The binder covers a patch of β-strands and neighboring loops on a cyanophage baseplate Pam3 plug gp18 domain-containing protein from Enterobacterales. It is an 82-residue minibinder that pairs one strand with the target's N-terminal strand and lays its second helix across the adjacent, largely aromatic surface. Every structure and binding effect described here is a computational prediction, not a measurement.

Target sequence: MMATLYRLAVSSDPYQTMKVTVGDTKYQLSLRYNPVPTGGQWLVDITDAGISKALISGYALVCGVPVLKRTRLPFWLYLYDSSGNALNPFGGSDMGSRCILYLMDRSDDSD

Starting binder: SVELLVAELDARLDRLARLANVRLVYAPGEKTRQDLIQFGEVFKDYYEDELLRKGFSEARKREIEAEIARALAVIERIKAAN

Predicted complex (target, then binder):
Amino acid sequence: MMATLYRLAVSSDPYQTMKVTVGDTKYQLSLRYNPVPTGGQWLVDITDAGISKALISGYALVCGVPVLKRTRLPFWLYLYDSSGNALNPFGGSDMGSRCILYLMDRSDDSD
Amino acid sequence: SVELLVAELDARLDRLARLANVRLVYAPGEKTRQDLIQFGEVFKDYYEDELLRKGFSEARKREIEAEIARALAVIERIKAAN
């Protein structure tokens, strides 16, 4: 058993959803851009798609640190800033181009 | 040349993945320079947060740490070539 790291196909659409399967659970990830805070911010909402139960709402997507690290979810998200400066994504085209989203599947806990 | 550094990074990430029991999944078609750099940097974060707590021997942990350092050094050389 081993962990798996892969890129998620995201775009700059200010609201977008995708499904991922981690272990035996299908999750729905919804990414949304909130322009209200100064500079704006991207958030993720996570649902257990099998039972339609919200697990996480409004978790900030930031560069430079593992996202979801403090949760009990069996995966983390990593947001990479291709400029090398760990700059969080703003509006416009940042998400999916300058900033690239990765998923680390941690459901393998055999060690 | 940058192409040689990218090839070296690819080889080091492959070795690192085997040492740490991690599978790297790249976009279909080819591995991009950006993907390789990101995977190396994410490996460091993942090791510090999770892999250190796995039941690897101390020798294997040192080997993983050394390989991470080598991969990061190649990444810095690639960035400097830009």
């Amino acid at each position: 058993m081993m962990a798996t790291l892969y890129r998620l196909a995201v775009s700059s659409d200010p609201y977008q959803t995708m499904k991922v399967t981690v272990g035996d659970t299908k999750y729905q990830l919804s990414l949304r851009y909130n322009p209200v805070p100064t500079g704006g911010q991207w958030l993720v909402d996570i649902t257990d798609a099998g039972i339609s139960k919200a697990l996480i709402s409004g978790y900030a997507l930031v560069c430079g640190v593992p996202v979801l690290k403090r949760t009990r979810l069996p995966f983390w998200l990593y947001l990479y800033d291709s400029s090398g400066n760990a700059l969080n994504p703003f509006g416009g085209s940042d998400m999916g181009s300058r900033c690239i989203l990765y998923l680390m599947d941690r459901s393998d806990d055999s060690d | 040349s940058v192409e040689l550094l990218v090839a070296e990074l690819d080889a080091r990430l492959d070795r690192l993945a085997r040492l740490a029991n991690v599978r790297l999944v790249y976009a279909p078609g080819e591995k991009t320079r950006q993907d390789l750099i990101q995977f190396g940097e994410v490996f460091k974060d993942y090791y510090e947060d999770e892999l250190l707590r796995k039941g690897f021997s101390e020798a294997r942990k040192r080997e993983i740490e050394a390989e991470i350092a080598r991969a990061l050094a190649v990444i810095e050389r690639i960035k400097a070539a830009n």

Each step mutates the incumbent, meaning the best binder so far, and is judged against it.

## Step 1: L24E+V25Y

Both positions lie on the binder's strand. Leu24 rests on target Leu5, while Val25 forms a backbone hydrogen bond with that leucine and touches target Tyr6. The pair is predicted to weaken binding greatly, and the variant cannot be placed reliably on the target. A charge beside a leucine could be costly, as could the added bulk, but the two effects cannot be separated.

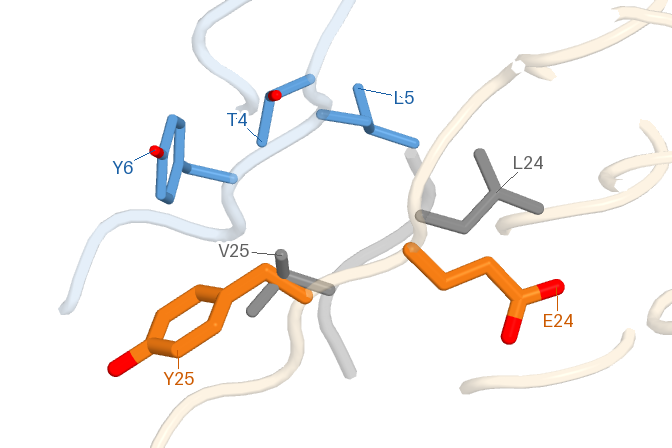
L24E+V25Y beside target Thr4, Leu5 and Tyr6, with old side chains in gray, new ones in orange and target residues in blue. Only one of the repeated predictions is pictured each time, with dashes for its possible hydrogen bonds; a bond that most other predictions lack is treated as absent in the text.

## Step 2: G55N

Gly55 sits in a binder loop and has no lasting contact with the target. The mutation is computed to be roughly neutral, so the starting design remains the incumbent. Asn55 only grazes target Asp111, and binder Gln38 loses its contact with target Tyr102, apparently with little net effect.

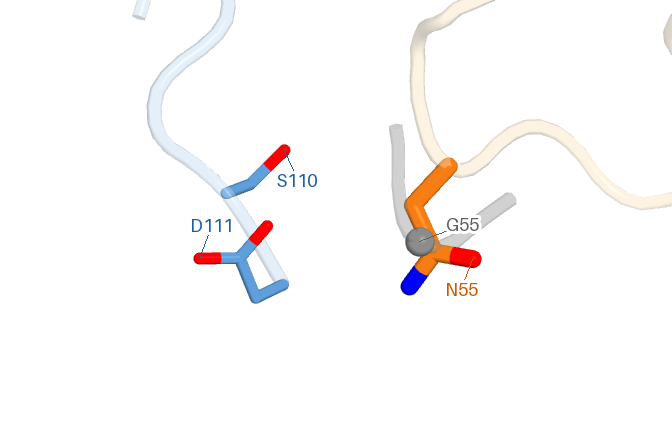
G55N near target Ser110 and Asp111.

## Step 3: A27Q+Q38D

Ala27, in the loop after the binder's strand, brushes target Arg7, and Gln38 on the helix lies against target Tyr80 and Tyr102. Together the mutations are computed to be unfavorable, and the pair is dropped. No dependable bound arrangement emerges, so the contacts cannot tell us which is responsible.

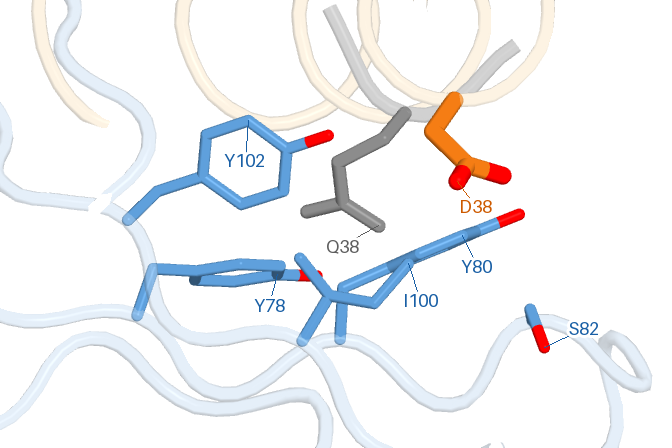
Q38D among target Tyr78, Tyr80, Ser82, Ile100 and Tyr102.

## Step 4: D35N

On the binder's helix, Asp35 forms a salt bridge with target Arg7 and a hydrogen bond with target Tyr102. Replacing it is predicted to weaken binding and leaves the binder's placement uncertain. Asparagine has nearly the same shape without the charge, which points to the salt bridge as the important loss.

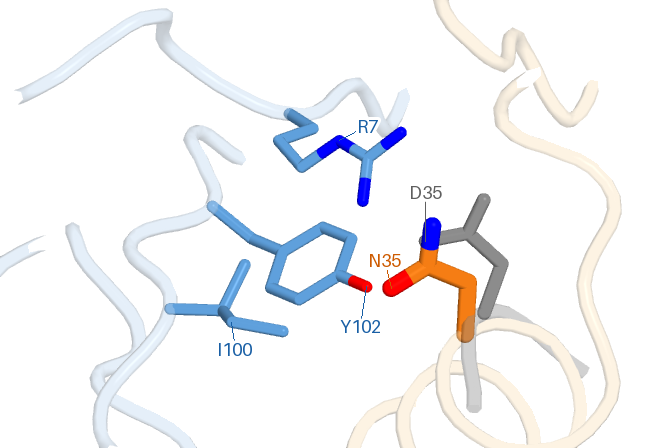
D35N overlaid on the incumbent's pose, with target Arg7, Ile100 and Tyr102.

## Step 5: E50Y

Glu50, toward the far end of the binder's helix, touches target Trp76 and forms a salt bridge with target Arg106. Tyrosine here is predicted to strengthen binding, and the variant becomes the incumbent.

Tyr50 keeps both neighbors and hydrogen-bonds to the backbone of target Arg106 and Asp108. Farther away, binder Val25, Ala27 and Phe39 gain contacts with target Arg7. An aromatic ring offers a broad surface to tryptophan and arginine, which may be worth more than the ion pair it replaces.

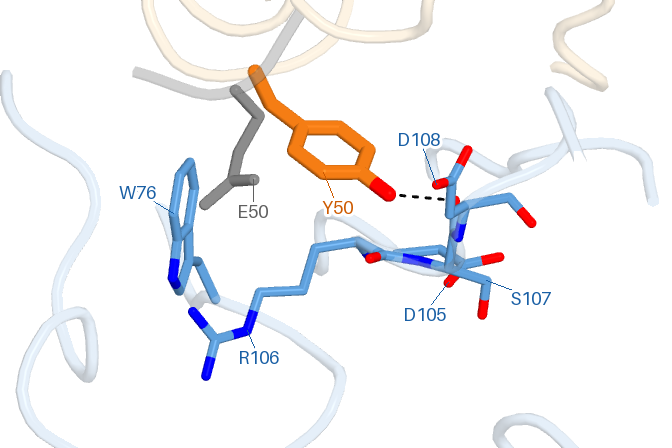
E50Y with target Trp76, Arg106 and Asp108.

## Step 6: D35A

In the new incumbent, binder Asp35 still pairs with target Arg7. Trimming it to alanine is computed to be strongly unfavorable, and no trustworthy complex results. Both replacements at this position remove the charge, and alanine also gives up side-chain hydrogen bonding, so the arginine seems to need a carboxylate partner.

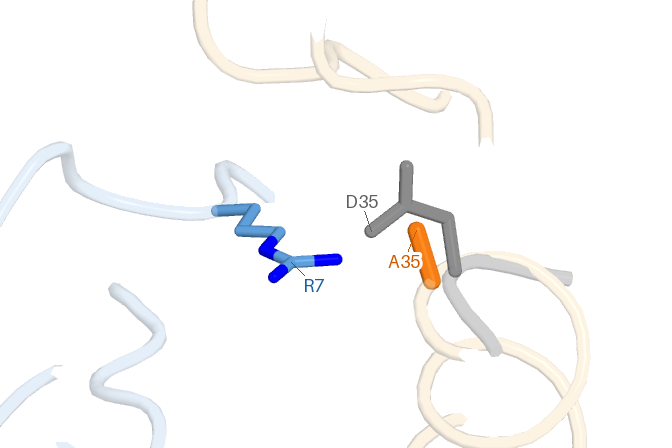
D35A opposite target Arg7.

## Step 7: F39M

Phe39 projects from the binder's helix onto target Leu5, Arg7 and Tyr102. The change is computed to be favorable and is carried forward with E50Y.

Met39 retains the Leu5 and Tyr102 contacts but not the one with Arg7, and binder Phe43 now reaches target Leu5 as well. A slimmer, flexible hydrophobic side chain may let the helix settle more comfortably against the target.

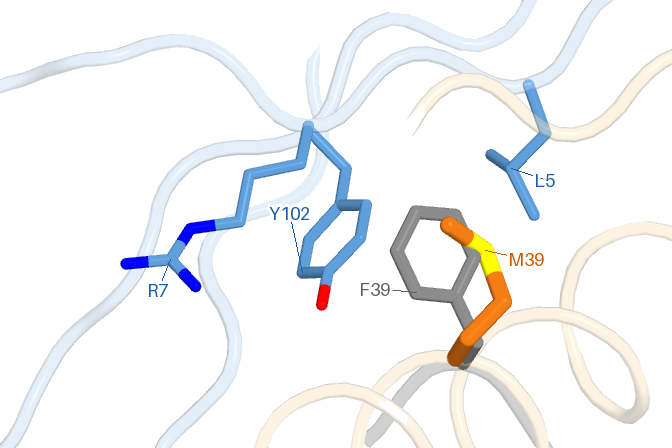
F39M with target Leu5, Arg7 and Tyr102.

## Step 8: N21L+Y46D

Asn21, just before the binder's strand, touches target Met2 and pairs backbones with target Ala3. Tyr46 on the helix covers target Leu5 and Met104 and hydrogen-bonds to the backbone of target Asp105. This combination is predicted to weaken binding severely, with no well-defined docking. Swapping a large ring for a short acid on a hydrophobic patch is the likelier cause, though neither mutation is tested alone.

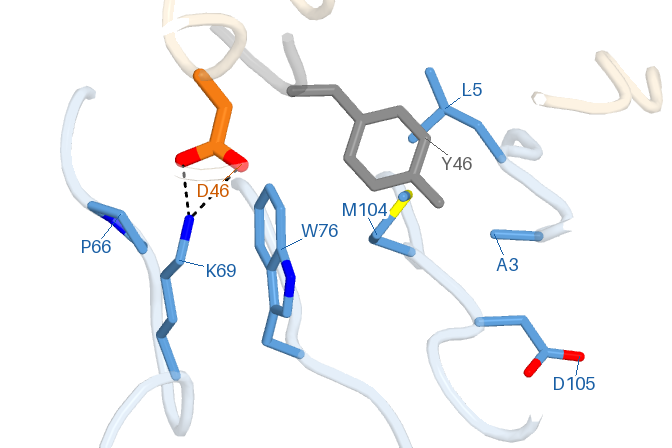
Y46D with surrounding target residues, including Leu5, Trp76, Met104 and Asp105.

## Step 9: L51E

Leu51 lies on the binder's helix and makes no consistent target contact. Glutamate in its place is computed to be highly unfavorable.

Glu51 reaches target Trp76 and forms a salt bridge with target Arg106, but it also comes close to the negative charge of target Asp109. Meanwhile, binder Phe43 leaves target Leu5, and binder Tyr46 loses its hydrogen bond to target Asp105. Repulsion and disturbed packing probably outweigh the new ion pair.

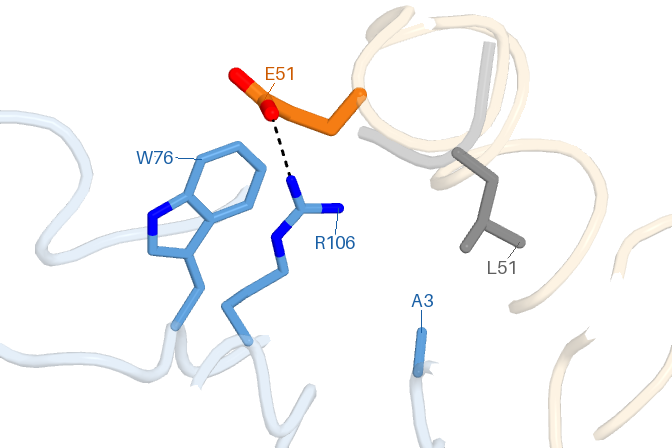
L51E near target Ala3, Trp76 and Arg106.

## Step 10: M39I

Binder Met39 sits against target Leu5 and Tyr102. Isoleucine is predicted to weaken binding by a wide margin. It touches the same residues, so the contacts alone do not explain the drop. One possibility is that branching next to the backbone fits this helical site poorly, since neither methionine nor phenylalanine branches there.

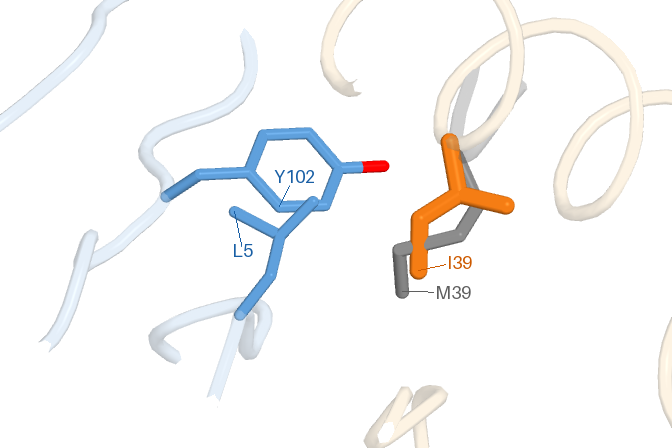
M39I against target Leu5 and Tyr102.

## Step 11: A27Y

The binder's loop residue Ala27 now rests on target Arg7. Enlarging it to tyrosine is computed to be unfavorable. Tyr27 contacts target Ala9 instead, suggesting that the ring cannot occupy the alanine's place beside the arginine.

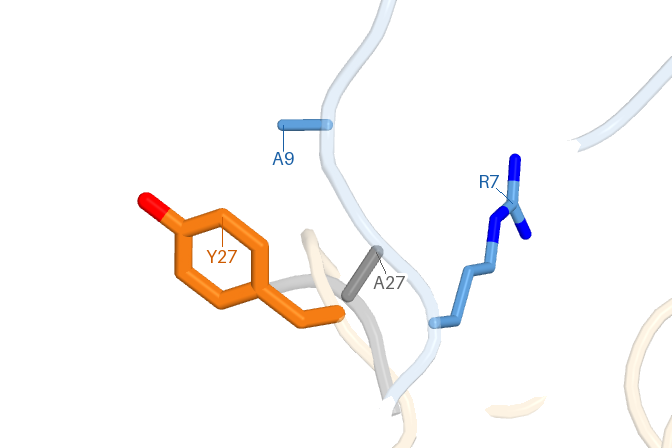
A27Y beside target Arg7 and Ala9.

## Step 12: Y50E

This mutation restores the original glutamate where binder Tyr50 lies against target Trp76 and Arg106. The reversal is predicted to weaken binding sharply, so tyrosine stays.

Glu50 touches both residues but does not recover its earlier salt bridge, and binder Arg53 now sits near the like-charged target Arg106. The result agrees with step 5 and supports a preference for the aromatic ring.

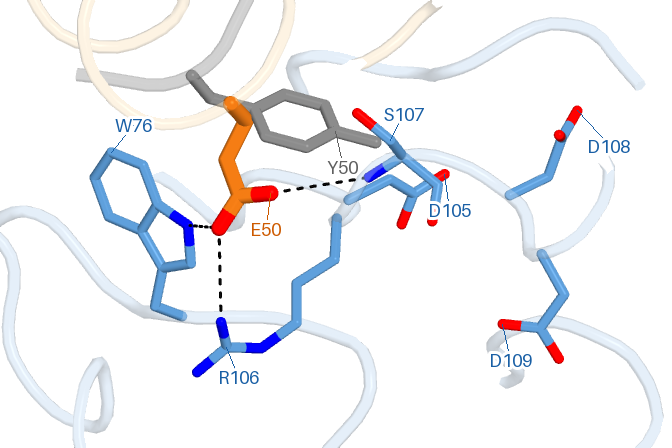
Y50E with target Trp76 and the stretch from Asp105 to Asp109.

## Step 13: V22M

Val22, on the binder's strand, contacts target Ala3 and Thr4. Methionine there is computed to be very unfavorable.

Met22 touches target Ala3 and Leu5, while binder Phe43 loses its hold on that leucine. Binder Asn21 also parts from target Met2, and the salt bridge from binder Asp49 to target Lys69 disappears. Valine suits β-strands well, and the longer side chain may crowd its neighbors.

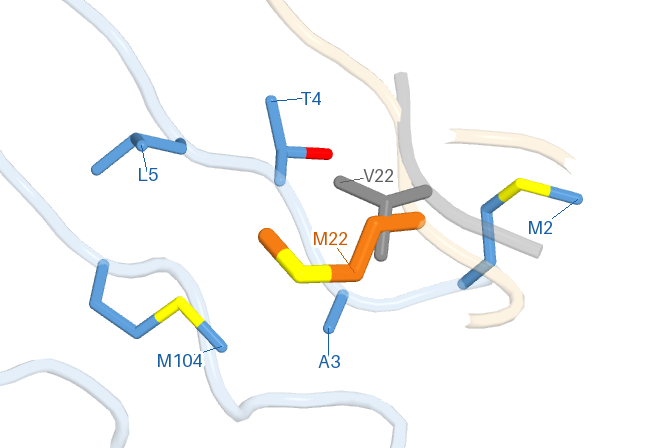
V22M alongside target Met2, Ala3, Thr4, Leu5 and Met104.

## Step 14: Q38D

Binder Gln38 currently leans on target Tyr80 and hydrogen-bonds to target Tyr102. Made alone, Q38D is predicted to strengthen binding, and it joins E50Y and F39M in the incumbent.

Asp38 keeps the Tyr80 contact and hydrogen-bonds to target Ser82, whose hydroxyl may suit the short carboxylate. The binder also gains contacts with target Thr4 and Ala9, though its salt bridge to target Lys69 is lost. This casts suspicion on A27Q in step 3, with the caveat that the background has since changed.

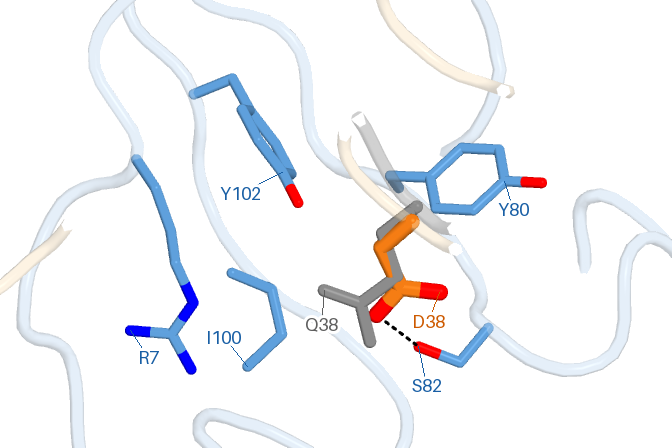
Q38D with target Arg7, Tyr80, Ser82, Ile100 and Tyr102.

## Step 15: R23Q

Arg23 on the binder's strand touches target Met2 and Thr4, and its backbone pairs with target Ala3 and Leu5. The switch to glutamine is computed to be unfavorable. All of those interactions survive, so the contacts offer no explanation.

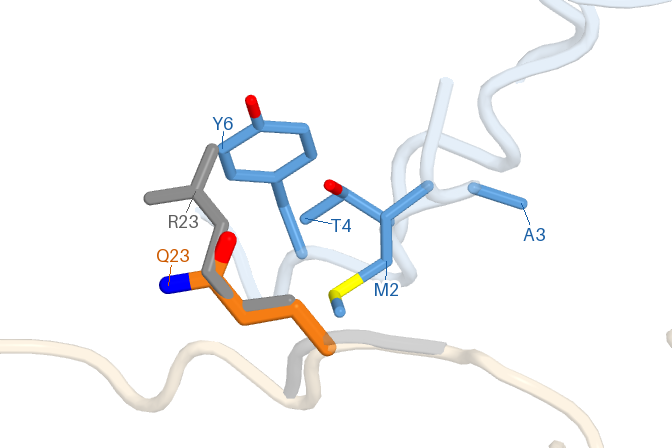
R23Q next to target Met2, Ala3, Thr4 and Tyr6.

## Step 16: M39I+Y46F

Binder Met39 contacts target Leu5 and Tyr102, while binder Tyr46 lies on target Leu5 and Met104 and bonds to the backbone of target Asp105. Mutating both is predicted to weaken binding greatly.

The new side chains keep the hydrophobic contacts, but Phe46 has no hydroxyl for the hydrogen bond. Strand pairing also frays at target Ala3 and Arg7. Because M39I alone was already very costly, the hydroxyl's own value remains unknown.

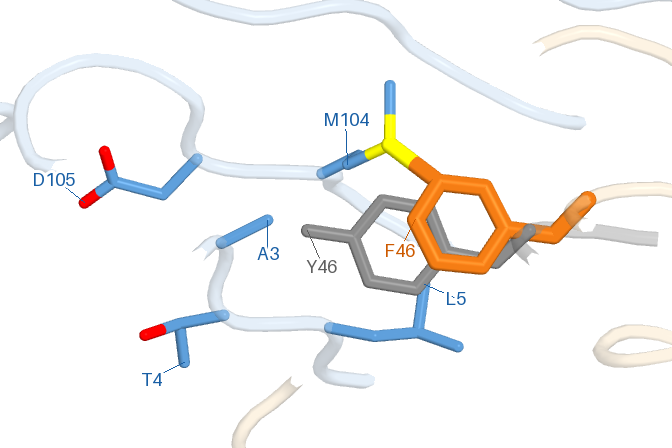
Y46F with target Ala3, Thr4, Leu5, Met104 and Asp105.

## Step 17: P28N+D45I

Pro28, in the loop after the binder's strand, has no regular target partner. Asp45 on the helix touches and hydrogen-bonds to target Tyr78. The double mutation is computed to be favorable, and both changes enter the incumbent.

Asn28 contacts target Arg7 and Ala9, taking over the latter from binder Ala27. Ile45 gives up the hydrogen bond but spans target Tyr78 and Met104. A better-seated loop, wider hydrophobic coverage or both could account for the gain.

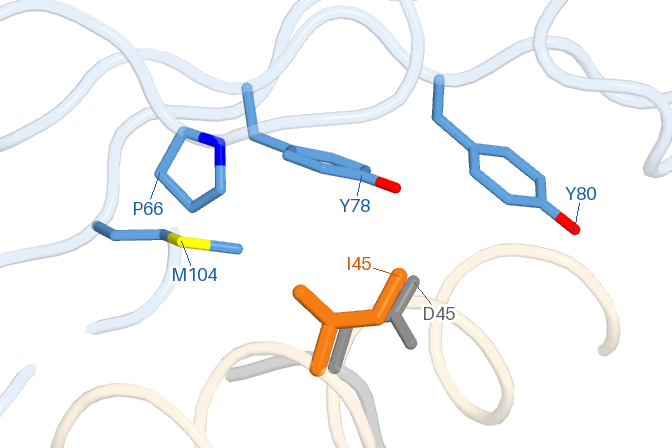
D45I among target Pro66, Tyr78, Tyr80 and Met104.

## Step 18: N21F+R23S

Binder Asn21 and Arg23 both touch target Met2, and between them they pair with the backbone of target Ala3 and Leu5. Replacing the two is computed to be strongly unfavorable.

Phe21 makes no stable contact, Ser23 only skims target Thr4, and binder Asn28 loses target Arg7 and Ala9. The strand appears to peel away, although neither mutation can be singled out. Even backbone hydrogen bonds can depend on the side chains around them.

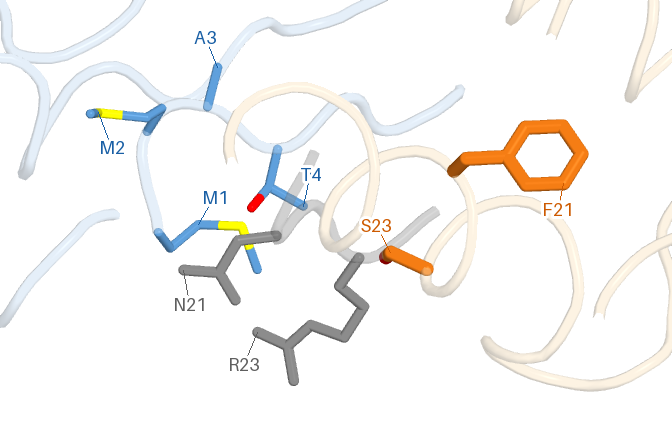
N21F+R23S beside target Met1, Met2, Ala3 and Thr4.

## What this target wants

The best design of the series is the incumbent from step 17, which carries P28N+Q38D+F39M+D45I+E50Y. It is predicted to bind far more strongly than the start, and its interface is modelled with confidence.

Final binder: SVELLVAELDARLDRLARLANVRLVYANGEKTRQDLIDMGEVFKIYYEDYLLRKGFSEARKREIEAEIARALAVIERIKAAN

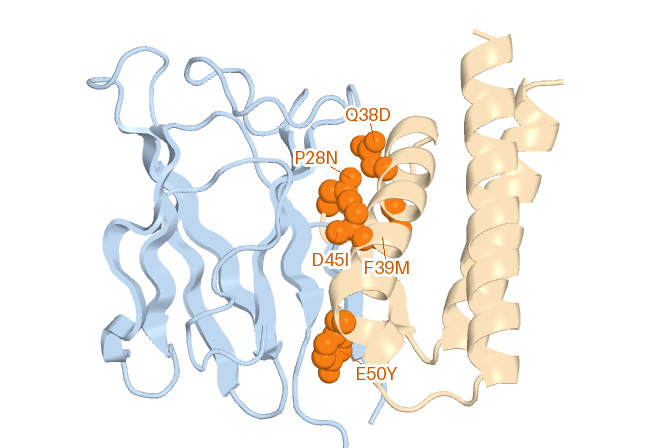
The whole final complex, with the target in pale blue, the binder in pale orange and the side chains that differ from the start as orange spheres.

The predictions favor a binder strand whose backbone pairs with target Ala3, Leu5 and Arg7. On the binder, that means keeping Val22, Arg23 and a small residue at position 27. Asn21, Leu24 and Val25 also look worth preserving, though they are changed only in pairs.

Along the binder's helix, the predictions favor an acid at 35 for target Arg7, a short hydrogen-bond acceptor at 38 for target Ser82, and flexible methionine at 39 against target Leu5 and Tyr102. Tyrosine fares best of the residues tried at 46, over target Leu5 and Met104, and at 50, against target Trp76 and Arg106. Binder Asn28 and the hydrophobic Ile45 are supported only as a pair.

The changes to avoid in the binder are neutralizing position 35, placing isoleucine at 39, adding bulk at 22 or 27, and putting glutamate at 50 or 51. Acids at 24 and 46, next to target Leu5, are probably poor choices too.